A binder for this site on valyl-tRNA synthetase from Ectothiorhodospiraceae has to cover hydrophobic side chains on a helix and its neighbouring strands while accommodating charges of both signs around them. Burying nonpolar surface generally pays, but taking water from a charged group is costly unless a polar partner replaces it.

Target sequence: MKMTREYGEGQNIITAYGGGGVQVNQVAHHESVVVLPDQLIPQWPVSRVDDLKLEALEPVLALSPEIVLLGTGPTLRWPPREVLYAIRAQGIGLEVMDTSAACRTYNIVMGEGRRVAAVLLIPG

Starting design, a 90-residue minibinder: MEEVIREFERRFRRQLRKFPEVGNGDPEEILRDFGTVSKFLIGKFARYFVKEKYPDASPEEQERLAQRLIEAGKKVIEEEYKELVKRLSQ

Predicted starting complex, target first:
């Protein structure tokens, strides 16, 4: 009889980046998106890192990720110092890189079984 | 320790080879991303690997072992960068 397990595992995988968007599990997102292995927050309301406020990140931090990858758009830009300090105060690892690099890093880190949250800014 | 280092190198190389699987990109951007991602990954993977292989070692010994793996991984990064350059030129 059948004993084969066939499943996509329910983990979110970033399958493409480019053309003004990010593809998660073959669904295109042309606005900022937060990707975790088991959750997705589409149409995330911040498109530019300079506009990032801690309030926007609170739902993400509440999920207790081990690592937050902040993809800052087509080029690396640092978030406001207030945001950096607040994240540091909580002891959560934050890595800042452009969105292309963040997409690649997310897949690799998620594949190693870590609770990673990719906050991917897509300027629109 | 030599065999452990070779095992780490194999696993790390395998992970680095997943790098070009995400979408389209111009070669210059891909190579720049490789530098960023590999620098982040080498430290994380070395420490994950040491905690897996030597969970009972002290934190100080685990960090010392991780540094040895990081040194070995630098050569892997260099080799994989050269391979990536070759692939992107084809």
């Amino acid at each position: 009889m059948k004993m084969t397990r066939e499943y996509g595992e329910g983990q979110n995988i970033i399958t493409a980046y480019g053309g003004g968007g990010v593809q998660v599990n073959q669904v295109a997102h042309h606005e900022s998106v937060v990707v975790l292995p088991d959750q997705l927050i589409p149409q995330w309301p911040v498109s530019r890192v300079d506009d990032l406020k801690l309030e926007a990140l609170e739902p993400v931090l509440a999920l207790s990720p081990e690592i937050v990858l902040l993809g800052t758009g087509p080029t690396l830009r640092w978030p406001p110092r207030e945001v950096l300090y607040a994240i540091r105060a909580q002891g959560i690892g934050l890595e800042v890189m452009d969105t292309s690099a963040a997409c690649r890093t997310y897949n690799i880190v998620m594949g190693e079984g870590r609770r990673v949250a990719a906050v991917l800014l897509i300027p629109g | 320790m030599e065999e452990v280092i070779r095992e780490f190198e194999r696993r790390f190389r395998r992970q680095l080879r997943k790098f070009p699987e995400v979408g389209n990109g111009d070669p210059e951007e891909i190579l720049r991303d490789f530098g960023t991602v590999s620098k982040f990954l080498i430290g994380k993977f070395a420490r994950y690997f040491v905690k897996e292989k030597y969970p009972d070692a002290s934190p100080e010994e685990q960090e010392r072992l991780a540094q040895r793996l990081i040194e070995a991984g630098k050569k892997v990064i260099e080799e994989e960068y050269k391979e990536l350059v070759k692939r992107l030129s084809q």

The target helix presents A101, T105, I108 and V109, with I67, L69 and M97 on strands nearby. The site's charges are target E66, E95, D98, E112, R104 and R114. All structures and outcomes here are computed predictions, with no binding measurements behind them. Each variant is made from, and compared with, the best design so far, called the template, and its mutations carry forward only if it ranks higher.

## Variant 1: F19E

The F19E variant looks like a worse binder than the template in the prediction. F19, on binder helix 1, lies against target R104 and makes a backbone hydrogen bond to it. Glutamate could in principle pair with that arginine, but the variant has no reliable bound pose, so the cause of the loss is unclear.

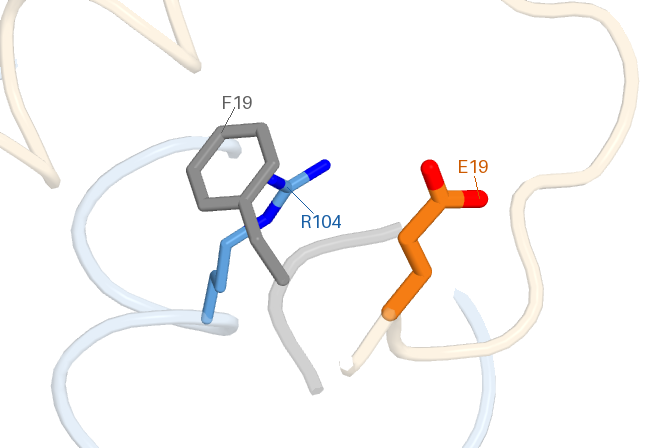
F19E beside target R104, with the old side chain gray, the new one orange and the target blue. The close-ups each come from a single predicted structure, whose polar contacts are dashed; a bond that most other predictions lack is treated as absent in the text.

## Variant 2: F40Y

In predicted binding, F40Y makes the binder far inferior to the template. F40, on binder helix 2, rests on target E95 and T105, and with tyrosine the binder cannot be placed with confidence. The only addition is a hydroxyl, which may lack room or a partner in these largely nonpolar surroundings.

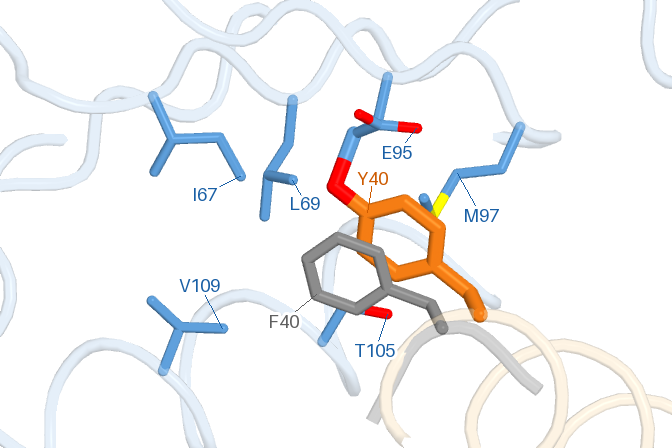
F40Y with target I67, L69, E95, M97 and T105.

## Variant 3: F40N

For F40N, the predicted outcome is a large loss of affinity. A short amide replaces the ring that covers target E95 and T105, and no dependable pose emerges. Together with F40Y, this suggests that polar groups are unwelcome here.

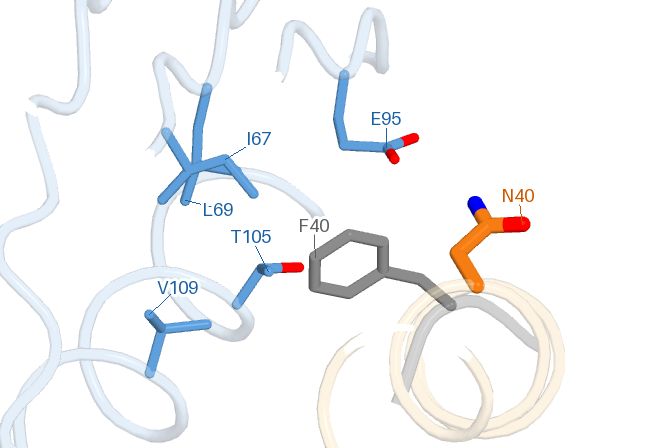
F40N with target I67, L69, E95 and T105.

## Variant 4: Q15K+E21T

Q15K+E21T is expected to weaken the complex. Binder Q15 hydrogen bonds to target E112, while E21 in the binder's loop only grazes target T15 and R104. Lysine might seem a natural partner for E112, but the pose is uncertain and the two mutations cannot be judged separately.

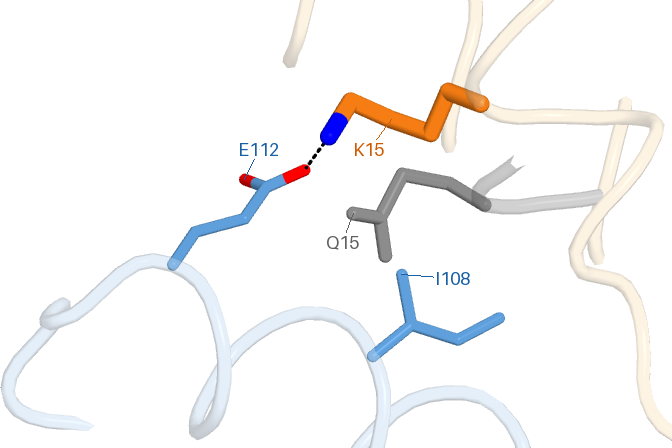
Q15K with target I108 and E112.

## Variant 5: R11L+Y48H

Following R11L+Y48H, predicted binding is reduced. In the template, binder R11 forms a salt bridge with target E112, and binder Y48 leans on target R114. Leucine cannot keep the bridge and histidine offers a smaller ring, but either could be responsible, and there is no trustworthy pose to inspect.

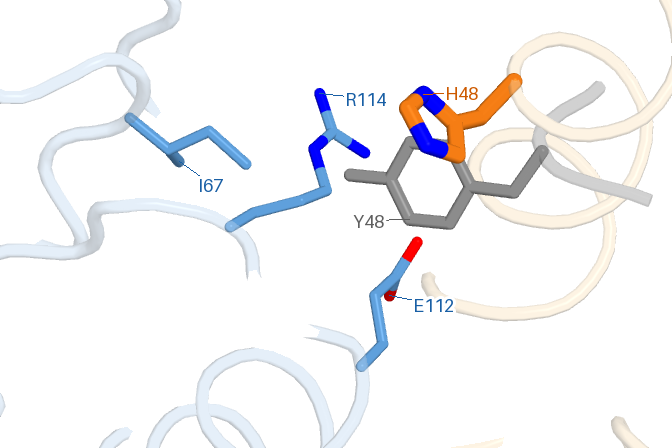
Y48H with target I67, E112 and R114.

## Variant 6: D33R

As modelled, the D33R variant looks like a far worse binder than the template. Binder D33 sits on target S100 and A101, hydrogen bonds to S100 and pairs with R104, although it is close to the like charge of target D98. Arginine yields no convincing pose. It might suit D98, but it presumably turns attraction to R104 into repulsion.

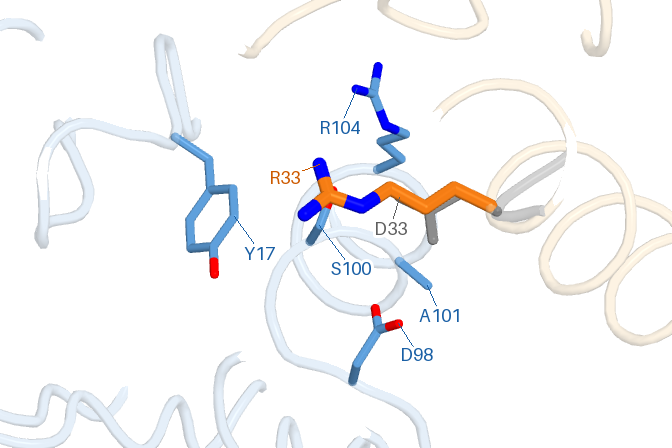
D33R laid onto the template's pose, with target D98, S100, A101 and R104.

## Variant 7: R11F

In computed binding, R11F makes the binder superior to the template. The salt bridge to target E112 gives way to ring packing on the same residue, and binder K18 now forms a bridge with E112. The glutamate thus gains cover and still has a counter-charge, which may explain the improvement. R11F joins the template.

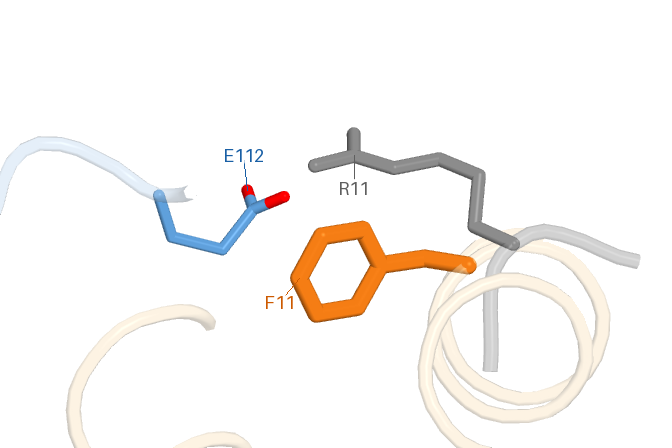
R11F with target E112.

## Variant 8: K44Y

For K44Y, the predicted outcome is a gain of affinity. On binder helix 2, K44 contacts only target I67. Tyrosine keeps that contact, adds packing on target V109 and R114, and hydrogen bonds to E66 and R114. A ring with a polar tip seems suited to this border between nonpolar and charged surface. K44Y is carried forward.

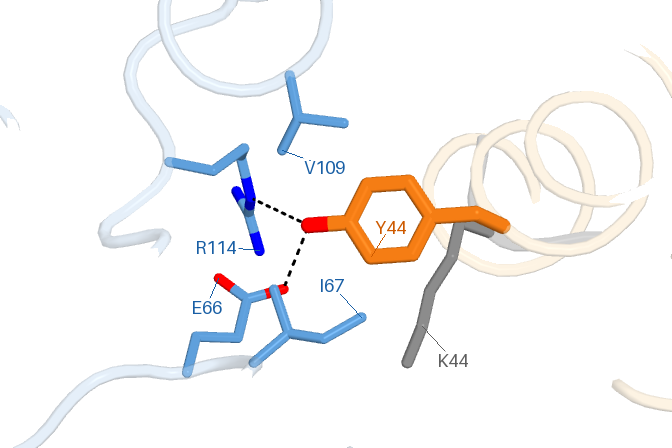
K44Y with target E66, I67, V109 and R114.

## Variant 9: E52D

E52D is expected to leave the strength of the complex about unchanged. Neither acid makes a lasting target contact from this part of binder helix 2, so side chain length probably matters little. The template keeps E52.

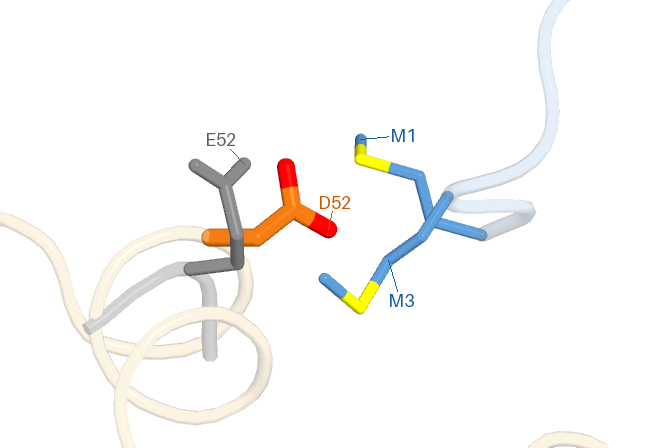
E52D with target M1 and M3.

## Variant 10: F40A

Following F40A, modelled binding is reduced. In the current template, binder F40 spans target I67, L69, E95, M97 and T105, whereas alanine reaches only E95. Binder T36 and V37 pick up target M97 and T105 respectively, apparently without compensating. The setback is milder than those of tyrosine and asparagine on the earlier template, hinting that misplaced polarity costs more than missing bulk.

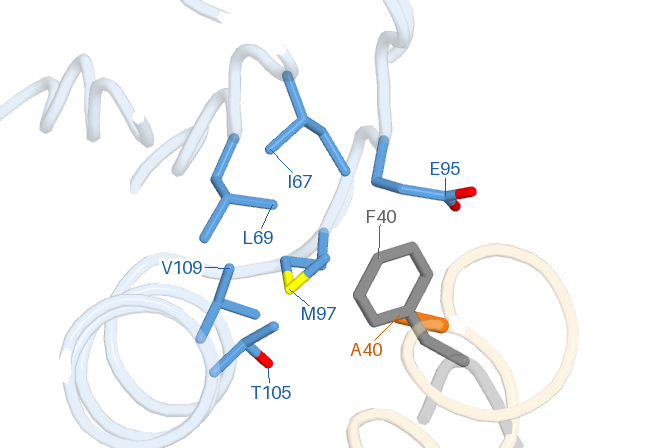
F40A with target I67, L69, E95, M97 and T105.

## Variant 11: F11I

The F11I variant looks like a worse binder than the template in the model. Isoleucine does not hold the ring's contact with target E112, so hydrophobicity alone seems insufficient. Farther away, binder F40 loses target L69, and binder Y44 loses its hydrogen bond to target E66.

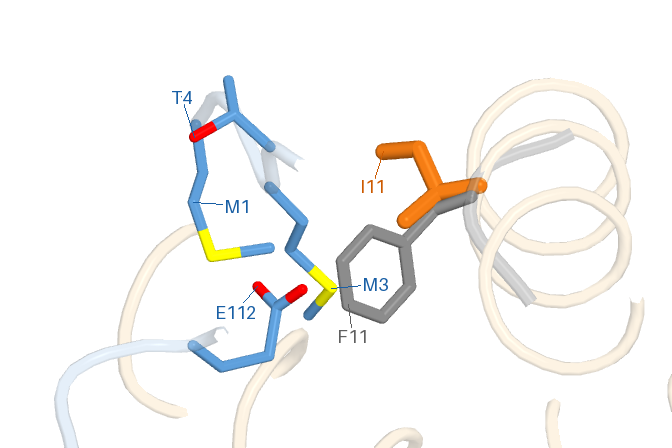
F11I with target M1, M3, T4 and E112.

## Variant 12: F45M

In predicted binding, F45M makes the binder inferior to the template. Binder F45 covers target I108 and E112, but methionine retains only E112. The adjacent binder Y44 also loses its hydrogen bond to target E66 and its packing on R114. The rigid ring may both cover the target helix and steady its neighbour.

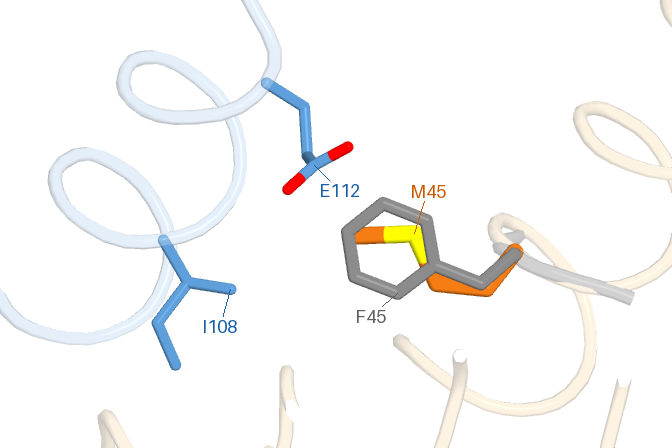
F45M with target I108 and E112.

## Variant 13: V37R

For V37R, the predicted outcome is a large loss of affinity. Binder V37 meets the small target A101, and the arginine variant has no well-defined pose. A long, charged side chain probably cannot fit where the two helices approach closely.

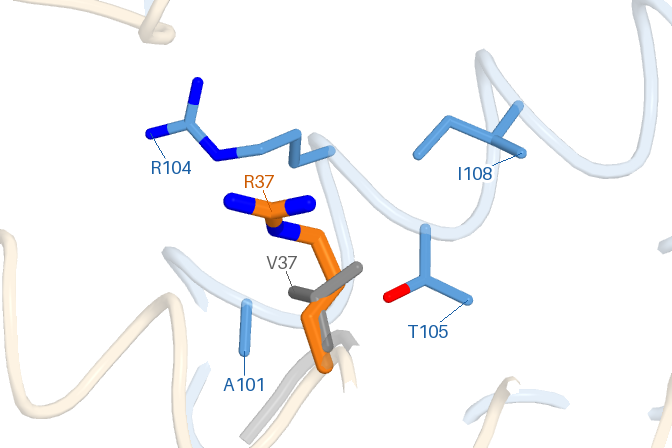
V37R with target A101, R104, T105 and I108.

## Variant 14: D33Y

D33Y is expected to weaken the complex greatly. Tyrosine removes the like-charge pairing with target D98, hydrogen bonds to it, and lies on D98, S100 and A101. However, the salt bridge to target R104 and the hydrogen bond to S100 disappear, as does the bond from binder Y44 to target E66. The new contacts appear to be a poor exchange.

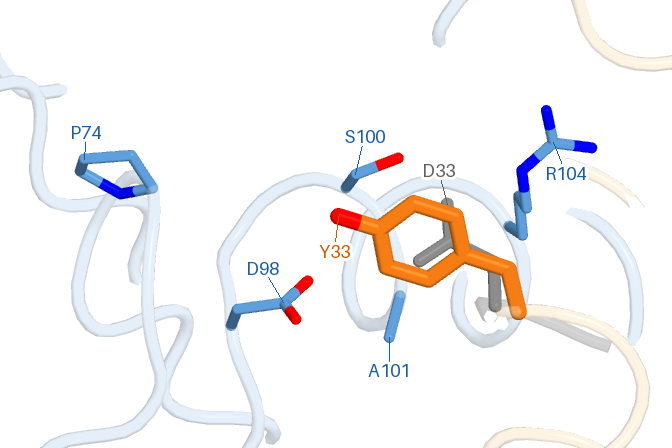
D33Y with target D98, S100, A101 and R104.

## Variant 15: F19I

Following F19I, predicted binding is enhanced. Isoleucine keeps the backbone hydrogen bond to target R104 but gives up the ring's packing there. The gains lie elsewhere: binder Q15 and K18 settle on target I108, and binder V37 on target T105. A smaller side chain that is still nonpolar, unlike glutamate, may let the helices seat better. F19I enters the template.

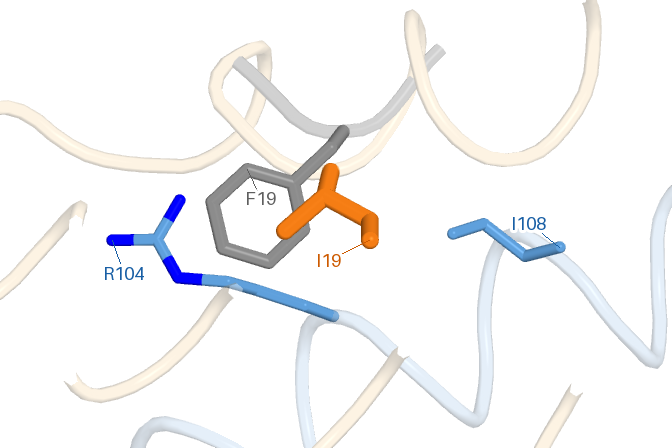
F19I with target R104 and I108.

## Variant 16: D33W

As modelled, the D33W variant looks like a far worse binder than the template. Tryptophan still hydrogen bonds to target S100 and touches S100 and R104, but it loses A101 and the salt bridge. Arginine, tyrosine and tryptophan all remove the negative charge, which points to pairing with R104 as the key, although all three also add bulk.

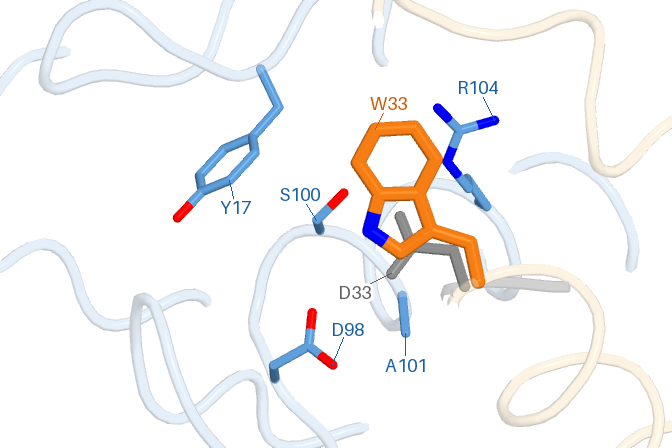
D33W with target D98, S100, A101 and R104.

## Variant 17: N24G+Y48L

In computed binding, N24G+Y48L makes the binder superior to the template. Binder N24 has no stable target contact, whereas G24 makes a backbone hydrogen bond to target R104. In the same loop, G23 gains backbone-to-backbone bonds with target T15 and Y17, and binder V22 comes to rest on target A16. Binder L48 contacts target R114, as tyrosine does. Glycine's flexibility plausibly helps the loop meet the target strand, but neither mutation is tested alone. Both are carried forward.

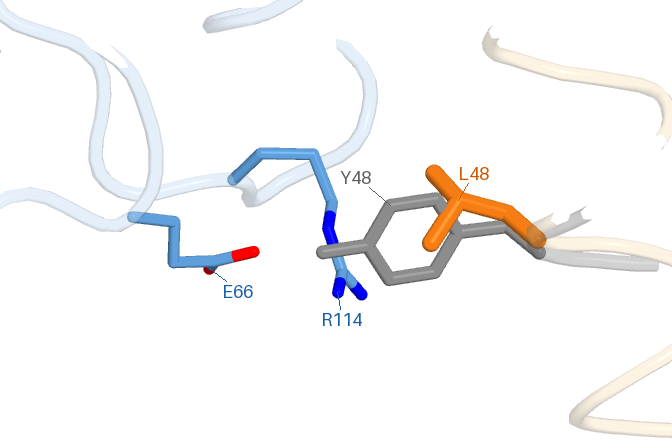
Y48L with target E66 and R114.

## Variant 18: Q15A

For Q15A, the predicted outcome is essentially no change in affinity. Binder Q15 lies on target I108 and E112 and hydrogen bonds to E112, while alanine merely brushes I108. Binder I19 gains packing on target I108, perhaps offsetting the loss. The template keeps Q15, though its hydrogen bond seems dispensable.

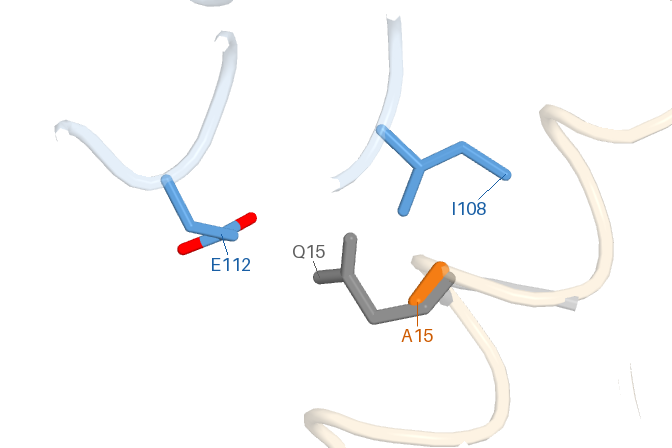
Q15A with target I108 and E112.

## Variant 19: Q15M+L41E

Q15M+L41E is expected to weaken the complex. Methionine still touches target E112 but loses the hydrogen bond and the I108 contact. Binder L41 also rests on target I108, which glutamate scarcely reaches. Since position 15 tolerates alanine, a charge beside I108 is the likelier cause, though the mutations are not separated.

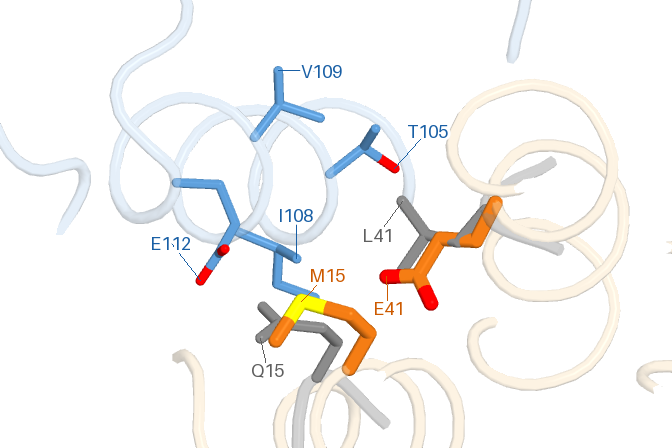
Q15M+L41E with target T105, I108, V109 and E112.

## The best design and what the target wants

The best design is variant 17, which carries R11F+F19I+N24G+K44Y+Y48L. It is predicted to bind far better than the start, and its interface is modelled with confidence.

Its sequence: MEEVIREFERFFRRQLRKIPEVGGGDPEEILRDFGTVSKFLIGYFARLFVKEKYPDASPEEQERLAQRLIEAGKKVIEEEYKELVKRLSQ

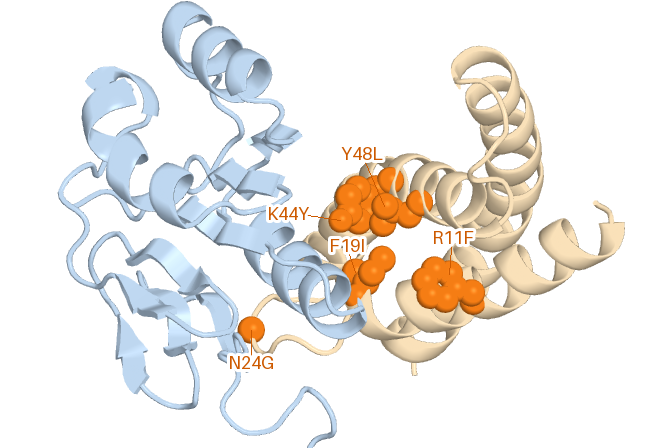
The final complex, with the target pale blue, the binder pale orange and side chains that differ from the start as orange spheres.

The predictions favor a nonpolar face on binder helix 2: compact V37 against target A101 and T105, F40 over target I67, L69 and M97, and binder L41 and F45 on target I108. Tyrosine is preferred to lysine at binder position 44. Its packing on target I67 and V109 persists in the final model, while its hydrogen bonds do not.

Around target R104, the predictions favor aspartate at binder position 33, isoleucine at 19, and a glycine-rich loop whose backbone bonds to R104 and the target strand. Target E112 is best served by a ring at binder position 11, with binder K18 supplying the counter-charge. Binder position 15 accepts alanine, 52 accepts aspartate, and 48 accepts leucine, at least alongside N24G.

On the binder, the predictions argue against polar groups or a small side chain at 40, a long charged residue at 37, bulky replacements for D33, and loss of the rings at 11 and 45. They also disfavor glutamate at 19 and probably at 41.